The starting design is a 92-residue helical minibinder, modelled against adenylate kinase from Rhodobacterales.

Target sequence: MAGNRIHIFGASGVGTTTLGRALASALETQHFDTDDFYWYPTDPPFRNKRPVGERRRLMEQVFLPRRDWVLSGSIDSWSEGIDHRFTFAVYLTLDTRRRIRRLRAREGWRLQDPAERPKMEAFLEWAAAYDDGLLPGRNRARHLAWADTLDCPVMTLNSGRPVSILVHDVIDTLDQARALA

Starting design: MKLSVEEMIKKVQSGELTAVQATIALHEDYGLSKELIAKIFKALDKLSNNSTDTPEVQAKAYEKELKGYVDDPEIRKLITVSYMEFDESHGR

Co-folded model of the target and the binder:
């Protein structure tokens, strides 16, 4: 089935969800976030992980069989049985200084709360080490190796550019790919 | 060598040292190669992705898995404690 099933991934603070929402809007389709499938919906959130089989089953029920969709967020450690559905992927990059600045702007309140400050500082230290490849979770080496296993084209984009320009570049690339098919 | 592995474990558990600092020590102070550390964390990610267990049960499962990678039980415990802190703090 022809269509656009696009995955956008990258480091924390790189802006995958922002691009994902804008791209989905431009393509007149729906955006989904990997976090909505990774976690049980609890209060507070982001506490209870779904097992991978449950994540896949839920995604299958909600959107995976559709012709068109945009999925943002990291999935590299649990994409088995899912990634064959991608028709296109975007690796979104941004230099560490800018990524950390964005994370501070979004969650800076945690640095002002003594109870949250140690956790936020640890999070920023982890996020800043994305290029080093030693730490668990998301890092550049793991993302690049995982991208090499994908059967779909992978486009790298710099998030320092305006979102509208990034959306244009993705759509232009999709149009060029169809013209060559 | 600055700290014993046991002292490092205690400092990570208390929050005096971070999981990042402990991970650096695995390579710099305790001699694990970067390649081994990467393999270990990938294996633990698989366990974490398939678990609904309590943190206590998860920690035991991680230490058991690590027997295939590291002989020293103190190093296995340090890795476990560090990974649990990453998992709690970062969640993805």
């Amino acid at each position: 089935m022809a269509g656009n099933r696009i995955h956008i991934f990258g480091a924390s603070g790189v802006g995958t969800t922002t691009l994902g929402r804008a791209l989905a809007s431009a393509l007149e389709t729906q955006h989904f976030d990997t976090d909505d499938f990774y976690w049980y919906p609890t209060d507070p959130p982001f506490r209870n992980k779904r097992p991978v089989g449950e994540r896949r089953r839920l995604m299958e029920q909600v959107f995976l069989p559709r012709r068109d969709w945009v999925l943002s967020g990291s999935i590299d450690s649990w994409s088995e049985g899912i990634d064959h559905r991608f028709t296109f992927a975007v690796y979104l990059t941004l230099d560490t200084r800018r990524r950390i600045r964005r994370l501070r702007a979004r969650e800076g309140w945690r640095l002002q709360d003594p109870a949250e400050r140690p956790k936020m500082e640890a999070f920023l230290e982890w996020a800043a080490a994305y290029d080093d490849g030693l730490l668990p979770g998301r890092n550049r080496a793991r993302h690049l190796a995982w991208a090499d296993t994908l059967d779909c084209p992978v486009m790298t984009l710099n998030s320092g550019r305006p979102v509208s320009i990034l959306v244009h570049d993705v759509i232009d690339t999709l149009d060029q790919a169809r013209a060559l098919a | 060598m600055k700290l014993s592995v046991e002292e490092m474990i205690k400092k990570v558990q208390s929050g005096e040292l971070t999981a990042v600092q402990a991970t650096i020590a695995l390579h710099e102070d305790y001699g694990l190669s970067k390649e081994l550390i990467a393999k270990i964390f990938k294996a633990l990610d698989k366990l974490s992705n398939n678990s609904t267990d309590t943190p206590e049960v998860q920690a035991k499962a991680y230490e058991k898995e690590l027997k295939g990678y590291v002989d020293d039980p103190e190093i296995r415990k340090l890795i476990t404690v560090s990974y649990m802190e990453f998992d709690e703090s970062h969640g993805r």

Binder helices 2, 3 and 5 gather around a hydrophobic target loop made up of Leu134, Leu135 and Pro136. Nearby, binder Phe86 and His90 rest against target Trp126. Polar contacts complete the interface: binder Asp45 and Asp87 form salt bridges with target Arg142 and Lys49, respectively, and binder Asn49 hydrogen-bonds to target Val52, Arg55 and Ser77. All structures and outcomes here are computed rather than measured, and real binding may differ.

## Design 1

Asn49→Asp + His90→Ile is the first change considered, and predicted binding holds. In binder helix 3, Asp49 keeps the backbone hydrogen bond to target Val52 and forms a salt bridge with target Arg55, which may offset the lost bonds to target Ser77. In the binder's tail, Ile90 still meets target Trp126 but no longer Phe123. The starting design remains the best so far.

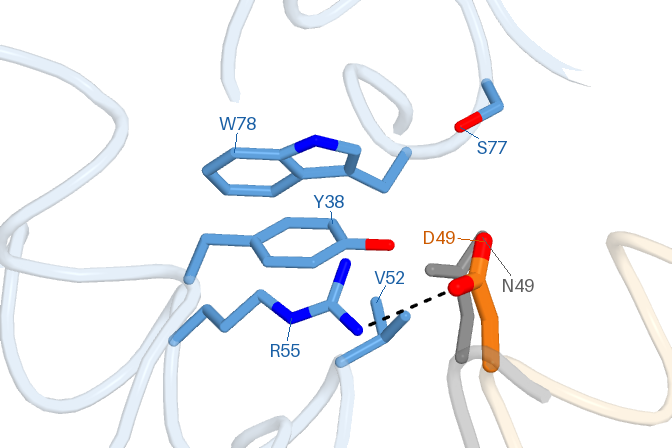
Asn49→Asp, with the old side chain in gray, the new one in orange, and target Tyr38, Val52, Arg55, Ser77 and Trp78 in blue. Each close-up shows one of several predicted models, with close polar atoms joined by dashes; a bond that most other predictions lack is treated as absent in the text.

## Design 2

Next comes Thr18→Tyr, which is not expected to change binding. The threonine, in a binder loop, hydrogen-bonds to target Glu125. Tyrosine bonds to target Glu121 instead and lies along Glu121, Ala122 and Glu125. Trading one hydrogen bond for another may explain the even result, despite the added packing. The mutation is not kept.

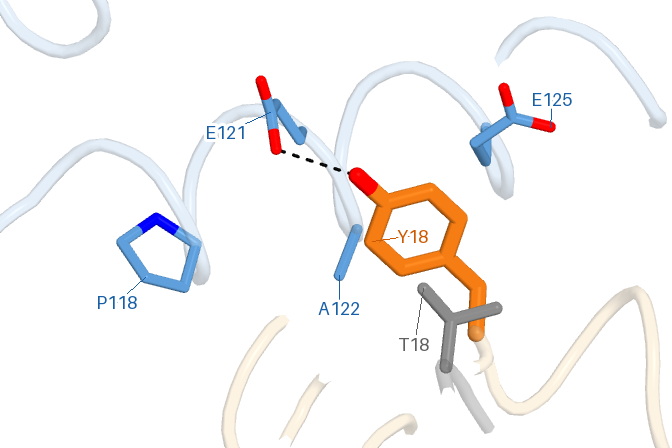
Thr18→Tyr beside target Pro118, Glu121, Ala122 and Glu125.

## Design 3

When Gly91→Leu is applied, predicted binding persists essentially unchanged. This glycine in the binder's tail only grazes target Tyr38, Trp39 and Lys49, whereas leucine settles against target Phe123 and Trp126. The contacts do not explain why this hydrophobic pairing brings no benefit, and glycine stays.

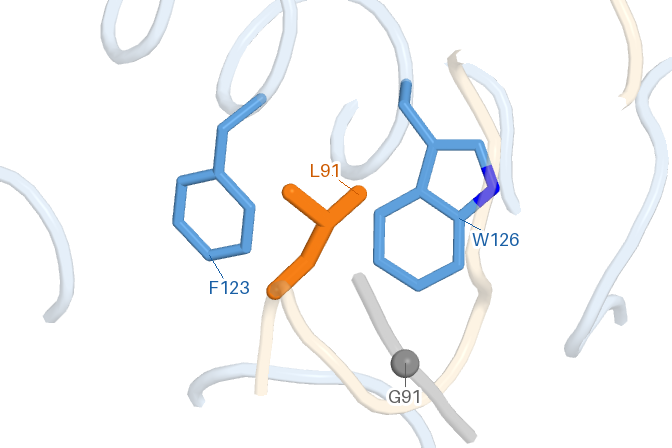
Gly91→Leu near target Phe123 and Trp126, with the old binder laid onto the new pose.

## Design 4

The prediction for Ile24→Tyr is that binding is up by a large margin. Isoleucine, in binder helix 2, makes no lasting contact with the target. Tyrosine reaches target Leu134 and hydrogen-bonds to target Asp132. A long aromatic side chain with a polar tip probably suits this spot, where a hydrophobic loop adjoins an acidic residue. This becomes the best design so far, and Tyr24 is carried forward.

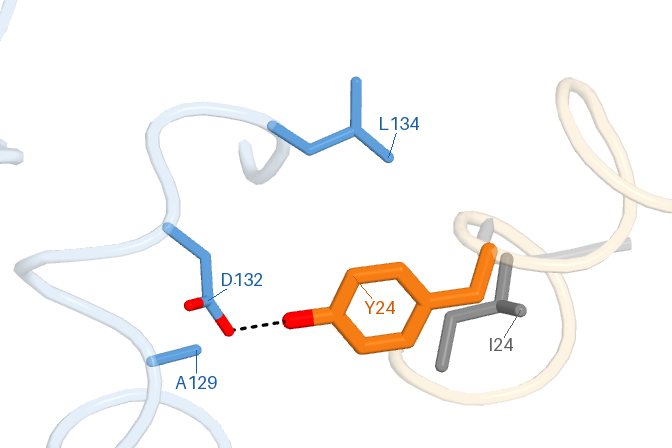
Ile24→Tyr with target Ala129, Asp132 and Leu134.

## Design 5

Asn49→Ile + His90→Phe gives a worse predicted binder than the best design so far. Binder Ile49 loses all of the asparagine's hydrogen bonds to target Val52, Arg55 and Ser77, and neighboring binder Ser48 and Thr52 also let go. Binder Phe90 extends its contact from target Trp126 to Ala122 and Phe123. The lost polar network is the likelier cause, although the pairing prevents a firm assignment. Neither mutation is kept.

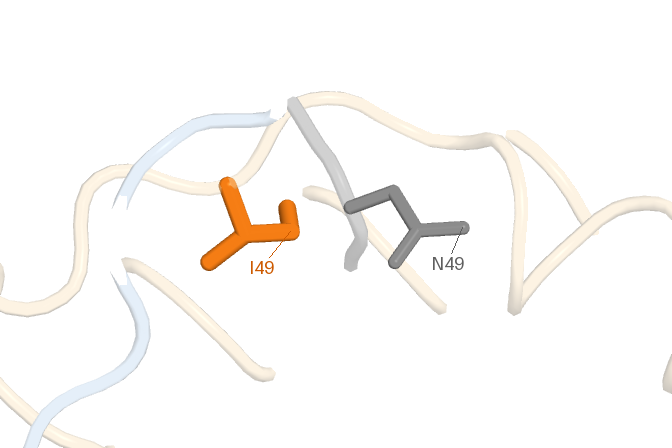
Asn49→Ile, with the old binder laid onto the new pose and no target residue close enough to draw.

## Design 6

With Tyr24→Thr, computed binding goes down. The hydrogen bond to target Asp132 and the packing against target Leu134 both disappear. Threonine also carries a hydroxyl, but it is presumably too short to bring that group from helix 2 to the target. Tyrosine stays.

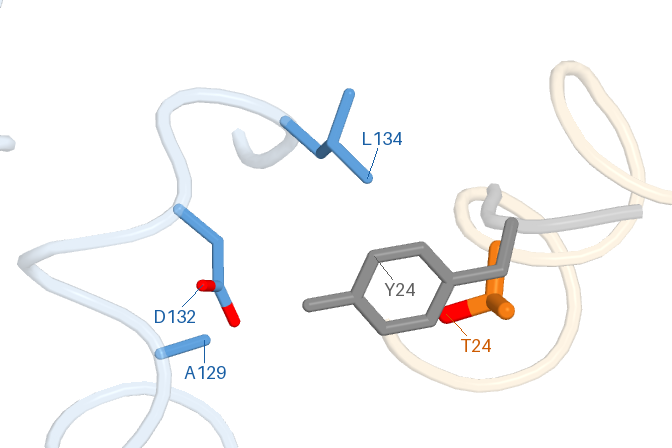
Tyr24→Thr with target Ala129, Asp132 and Leu134.

## Design 7

For Gln21→Lys + Ser89→Phe, the modelled consequence is that binding improves. Both original residues only brush the target. Lys21, in binder helix 2, now forms a salt bridge with target Glu125, while Phe89, in binder helix 5, lies against target Ala122, Phe123 and Trp126. Charge pairing and aromatic packing are both plausible contributors, and neither is tested alone. Both mutations join Tyr24 in the best design so far.

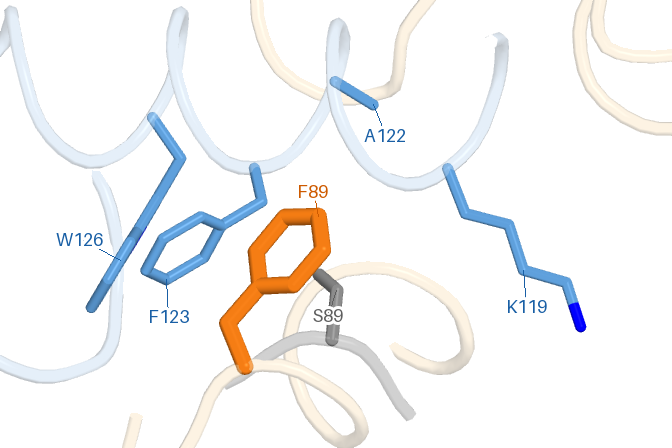
Ser89→Phe among target Lys119, Ala122, Phe123 and Trp126, with the old binder laid onto the new pose.

## Design 8

Turning to Gly91→Glu, the prediction shows no real change in binding. Like the glycine, glutamate only skims target Asp35, Trp39 and Arg138, and it forms no salt bridge with the arginine. Its charge appears to find no steady partner from this part of the tail, and the mutation is dropped.

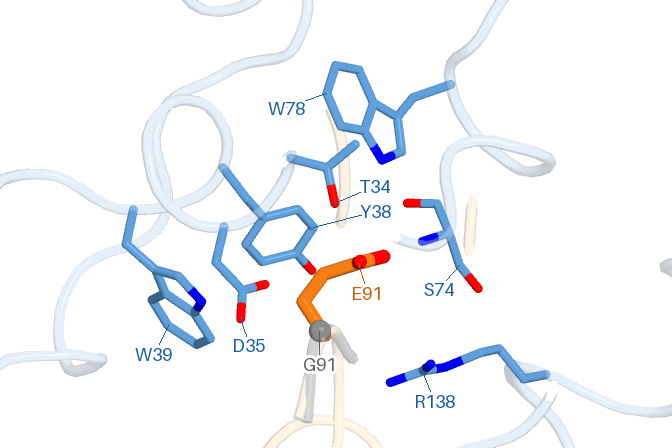
Gly91→Glu with nearby target residues, including Asp35, Trp39 and Arg138.

## Design 9

When Asp87→Trp is applied, binding is expected to remain about the same. This position in binder helix 5 gives up its salt bridge with target Lys49, but tryptophan rests against the same lysine and makes a backbone hydrogen bond to it. One way of holding the lysine seems to substitute for the other. Aspartate is retained.

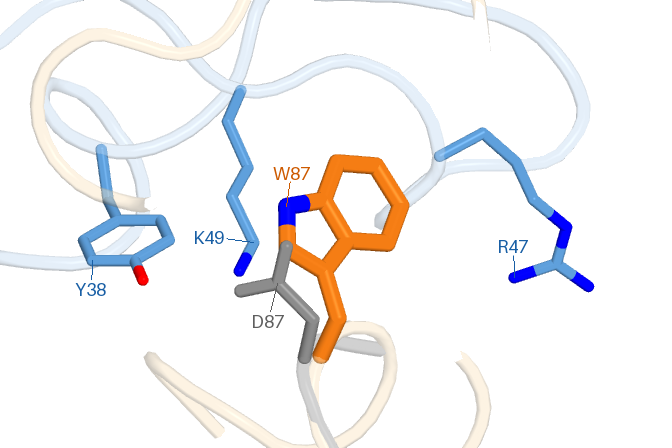
Asp87→Trp beside target Tyr38, Arg47 and Lys49.

## Design 10

The computed result for Val20→Glu is that binding is sharply down. Valine, in binder helix 2, fits against target Glu125, Trp126 and Leu135. Glutamate loses the tryptophan contact and puts a negative charge close to target Glu125 and Asp132. Repulsion, together with the cost of pressing a charge against a leucine, probably accounts for the drop. Valine stays.

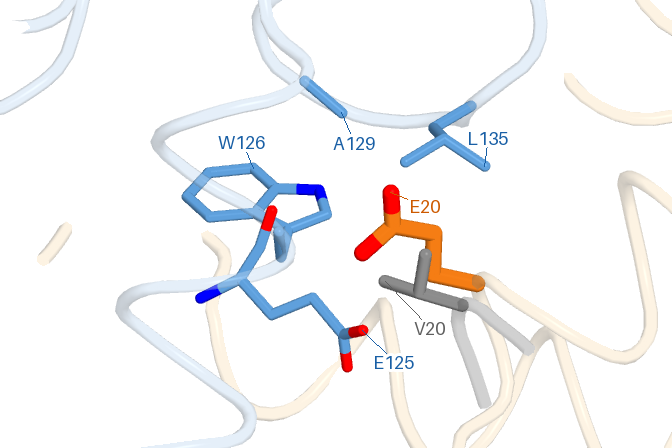
Val20→Glu among target Glu125, Trp126, Ala129 and Leu135.

## Design 11

Lys39→Glu + Ser82→Ala gives no appreciable change in predicted binding. These positions, in binder helices 3 and 5, have no stable contact with the target before or after mutation. That likely explains why even a charge reversal is tolerated. Neither mutation is carried forward.

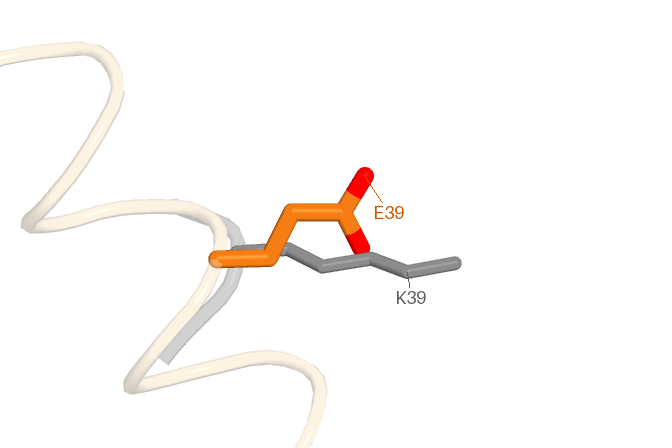
Lys39→Glu, with no target residue near enough to be shown.

## Design 12

With Tyr24→Leu, modelled binding falls. Leucine cannot make the tyrosine's hydrogen bond to target Asp132, and it scarcely reaches target Leu134. Isoleucine, threonine and leucine thus all trail tyrosine here, suggesting that the site rewards reach, though the roles of ring and hydroxyl are not separated. The binder keeps Tyr24.

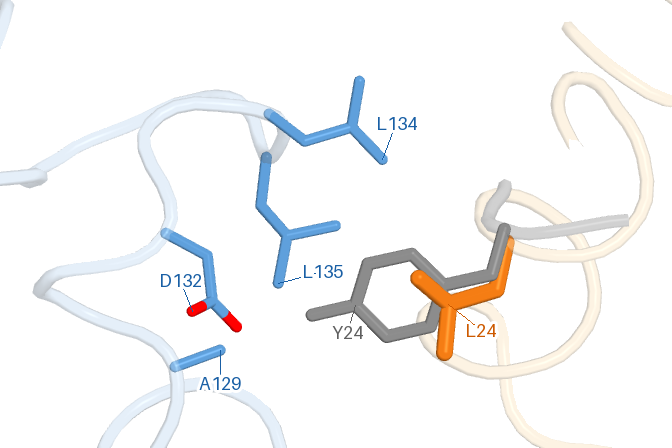
Tyr24→Leu with target Ala129, Asp132, Leu134 and Leu135.

## Design 13

In the case of Asp87→Asn + Gly91→Lys, predicted binding holds. Binder Asn87 replaces the salt bridge to target Lys49 with a hydrogen bond, and binder Lys91 lies against target Trp39 and Phe46. The two effects could cancel, but together with Asp87→Trp the result suggests that position 87 does not need a charge. The best design so far is unchanged.

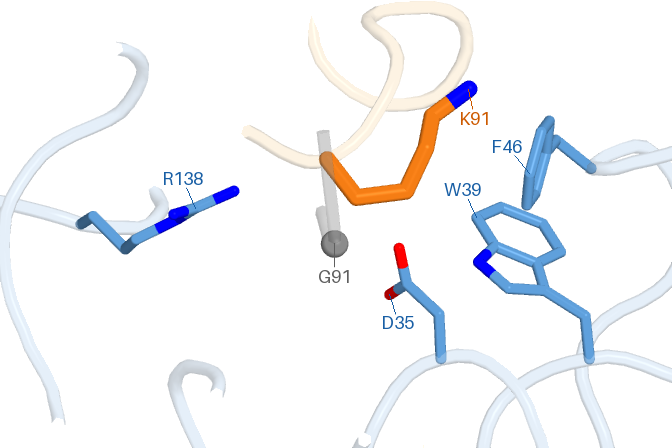
Gly91→Lys near target Asp35, Trp39, Phe46 and Arg138.

## Design 14

Next is Phe86→Tyr, which leaves computed binding about where it was. In binder helix 5, the new ring still covers target Trp126 and Pro136, although it loses Leu135. The added hydroxyl finds no hydrogen-bond partner on the target, so the shared aromatic ring probably does the work. Phenylalanine is retained.

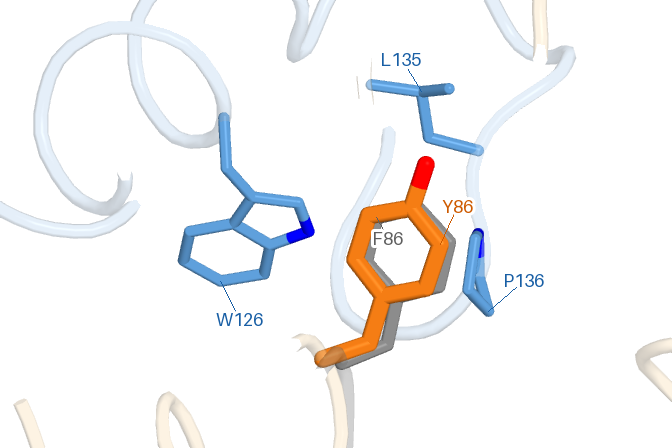
Phe86→Tyr against target Trp126, Leu135 and Pro136.

## Design 15

When Phe41→Leu + Arg92→Gly is applied, binding is predicted to weaken. Leu41, in binder helix 3, keeps the contact with target Pro136 and adds Leu135. At the binder's C-terminus, glycine loses the arginine's packing against target Phe123 and its backbone hydrogen bonds to target Ser12 and Arg138. Releasing the tail may cost more than is saved by removing a positive charge near target Arg47 and Arg110, but the smaller side chain at position 41 could also contribute. Both mutations are dropped.

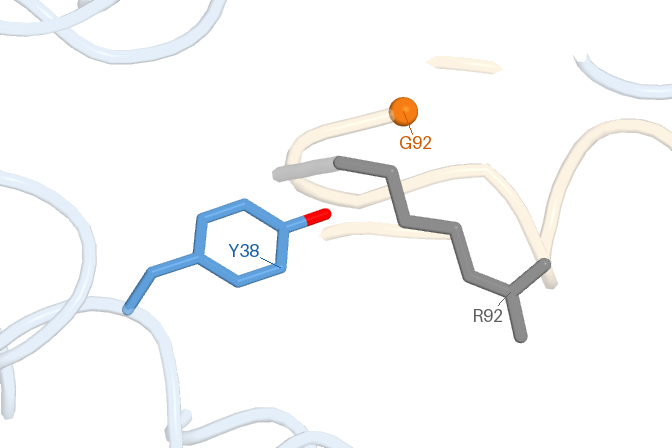
Arg92→Gly near target Tyr38, with the old binder laid onto the new pose.

## Design 16

The prediction for Phe86→Trp is that binding is flat. The larger ring stays on target Trp126 and Pro136 and exchanges Leu135 for Gly137. All three aromatic residues tried at this binder position perform alike, so extra ring area seems to offer little. The mutation is not kept.

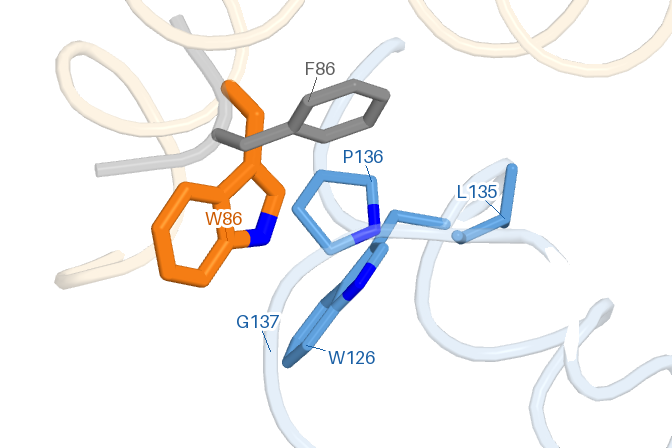
Phe86→Trp against target Trp126, Leu135, Pro136 and Gly137.

## Design 17

Ile37→Phe gives a better predicted binder. Both side chains reach from binder helix 3 to target Leu134, but with phenylalanine the surrounding contacts grow. Binder His27 meets the same leucine, binder Phe41 meets target Leu135, and binder Lys34 hydrogen-bonds to the backbone of target Asp132. The larger ring may seat the target loop more snugly between helices 2 and 3. Phe37 is carried forward in the best design so far.

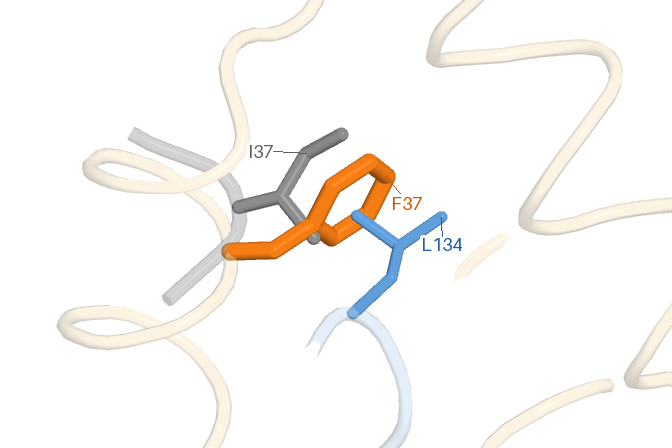
Ile37→Phe beside target Leu134.

## Design 18

With Lys34→Asn + Asn49→Trp, expected binding goes down. Binder Asn34 loses the bond to the backbone of target Asp132 and hardly reaches Leu134. Further along helix 3, binder Trp49 leaves target Val52, Arg55 and Ser77 for target Asn48 and Lys49. The new contacts apparently do not make up for the old ones, and either mutation could be responsible. Neither is kept.

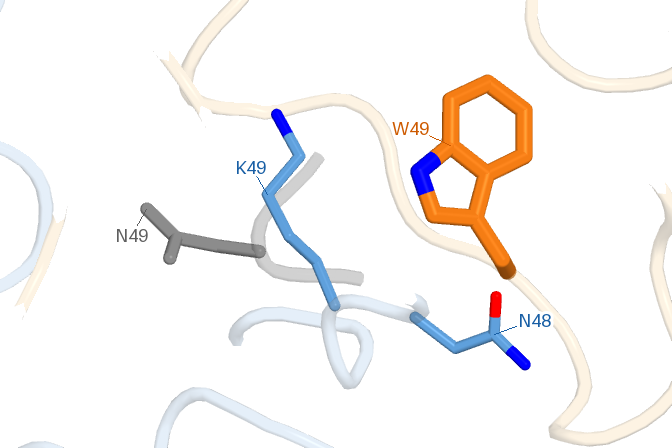
Binder Asn49→Trp beside target Asn48 and Lys49, with the old binder laid onto the new pose.

## The best design overall

Design 17 ranks highest, combining Gln21→Lys + Ile24→Tyr + Ile37→Phe + Ser89→Phe. Its predicted binding is far better than that of the starting design, and its interface is modelled with confidence.

Final sequence: MKLSVEEMIKKVQSGELTAVKATYALHEDYGLSKELFAKIFKALDKLSNNSTDTPEVQAKAYEKELKGYVDDPEIRKLITVSYMEFDEFHGR

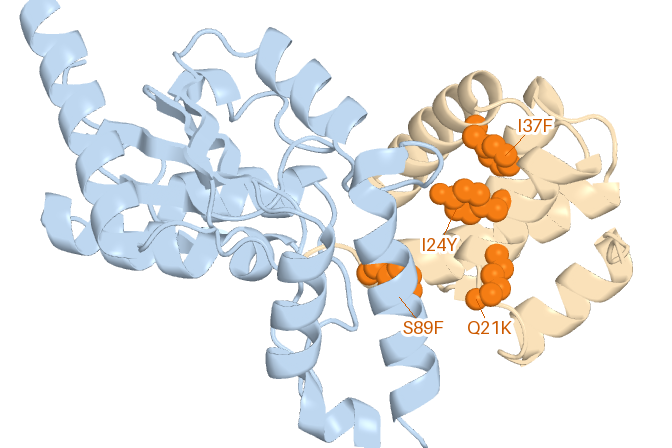
The whole final complex, with the target in pale blue, the binder in pale orange and the side chains that differ from the start as orange spheres.

## What the target favors

The predictions favor a binder that encloses target Leu134, Leu135 and Pro136 with hydrophobic and aromatic side chains. The clearest preferences on the binder are tyrosine at 24, which also bonds to target Asp132, phenylalanine at 37 and nonpolar valine at 20. Any of the three aromatics tried serves at 86. Binder Lys21 and Phe89 are favored as a pair, facing target Glu125 and the Phe123–Trp126 patch, respectively. Paired mutations also suggest keeping a small polar residue, asparagine or aspartate, at binder position 49, and they argue more tentatively for retaining binder Lys34, Phe41 and Arg92.

The predictions disfavor a negative charge at binder position 20, shorter nonaromatic side chains at 24 and, probably, bulky hydrophobic residues at 49. Binder positions 18, 87 and 91 tolerate the substitutions tried, but extra contacts there bring no predicted gain.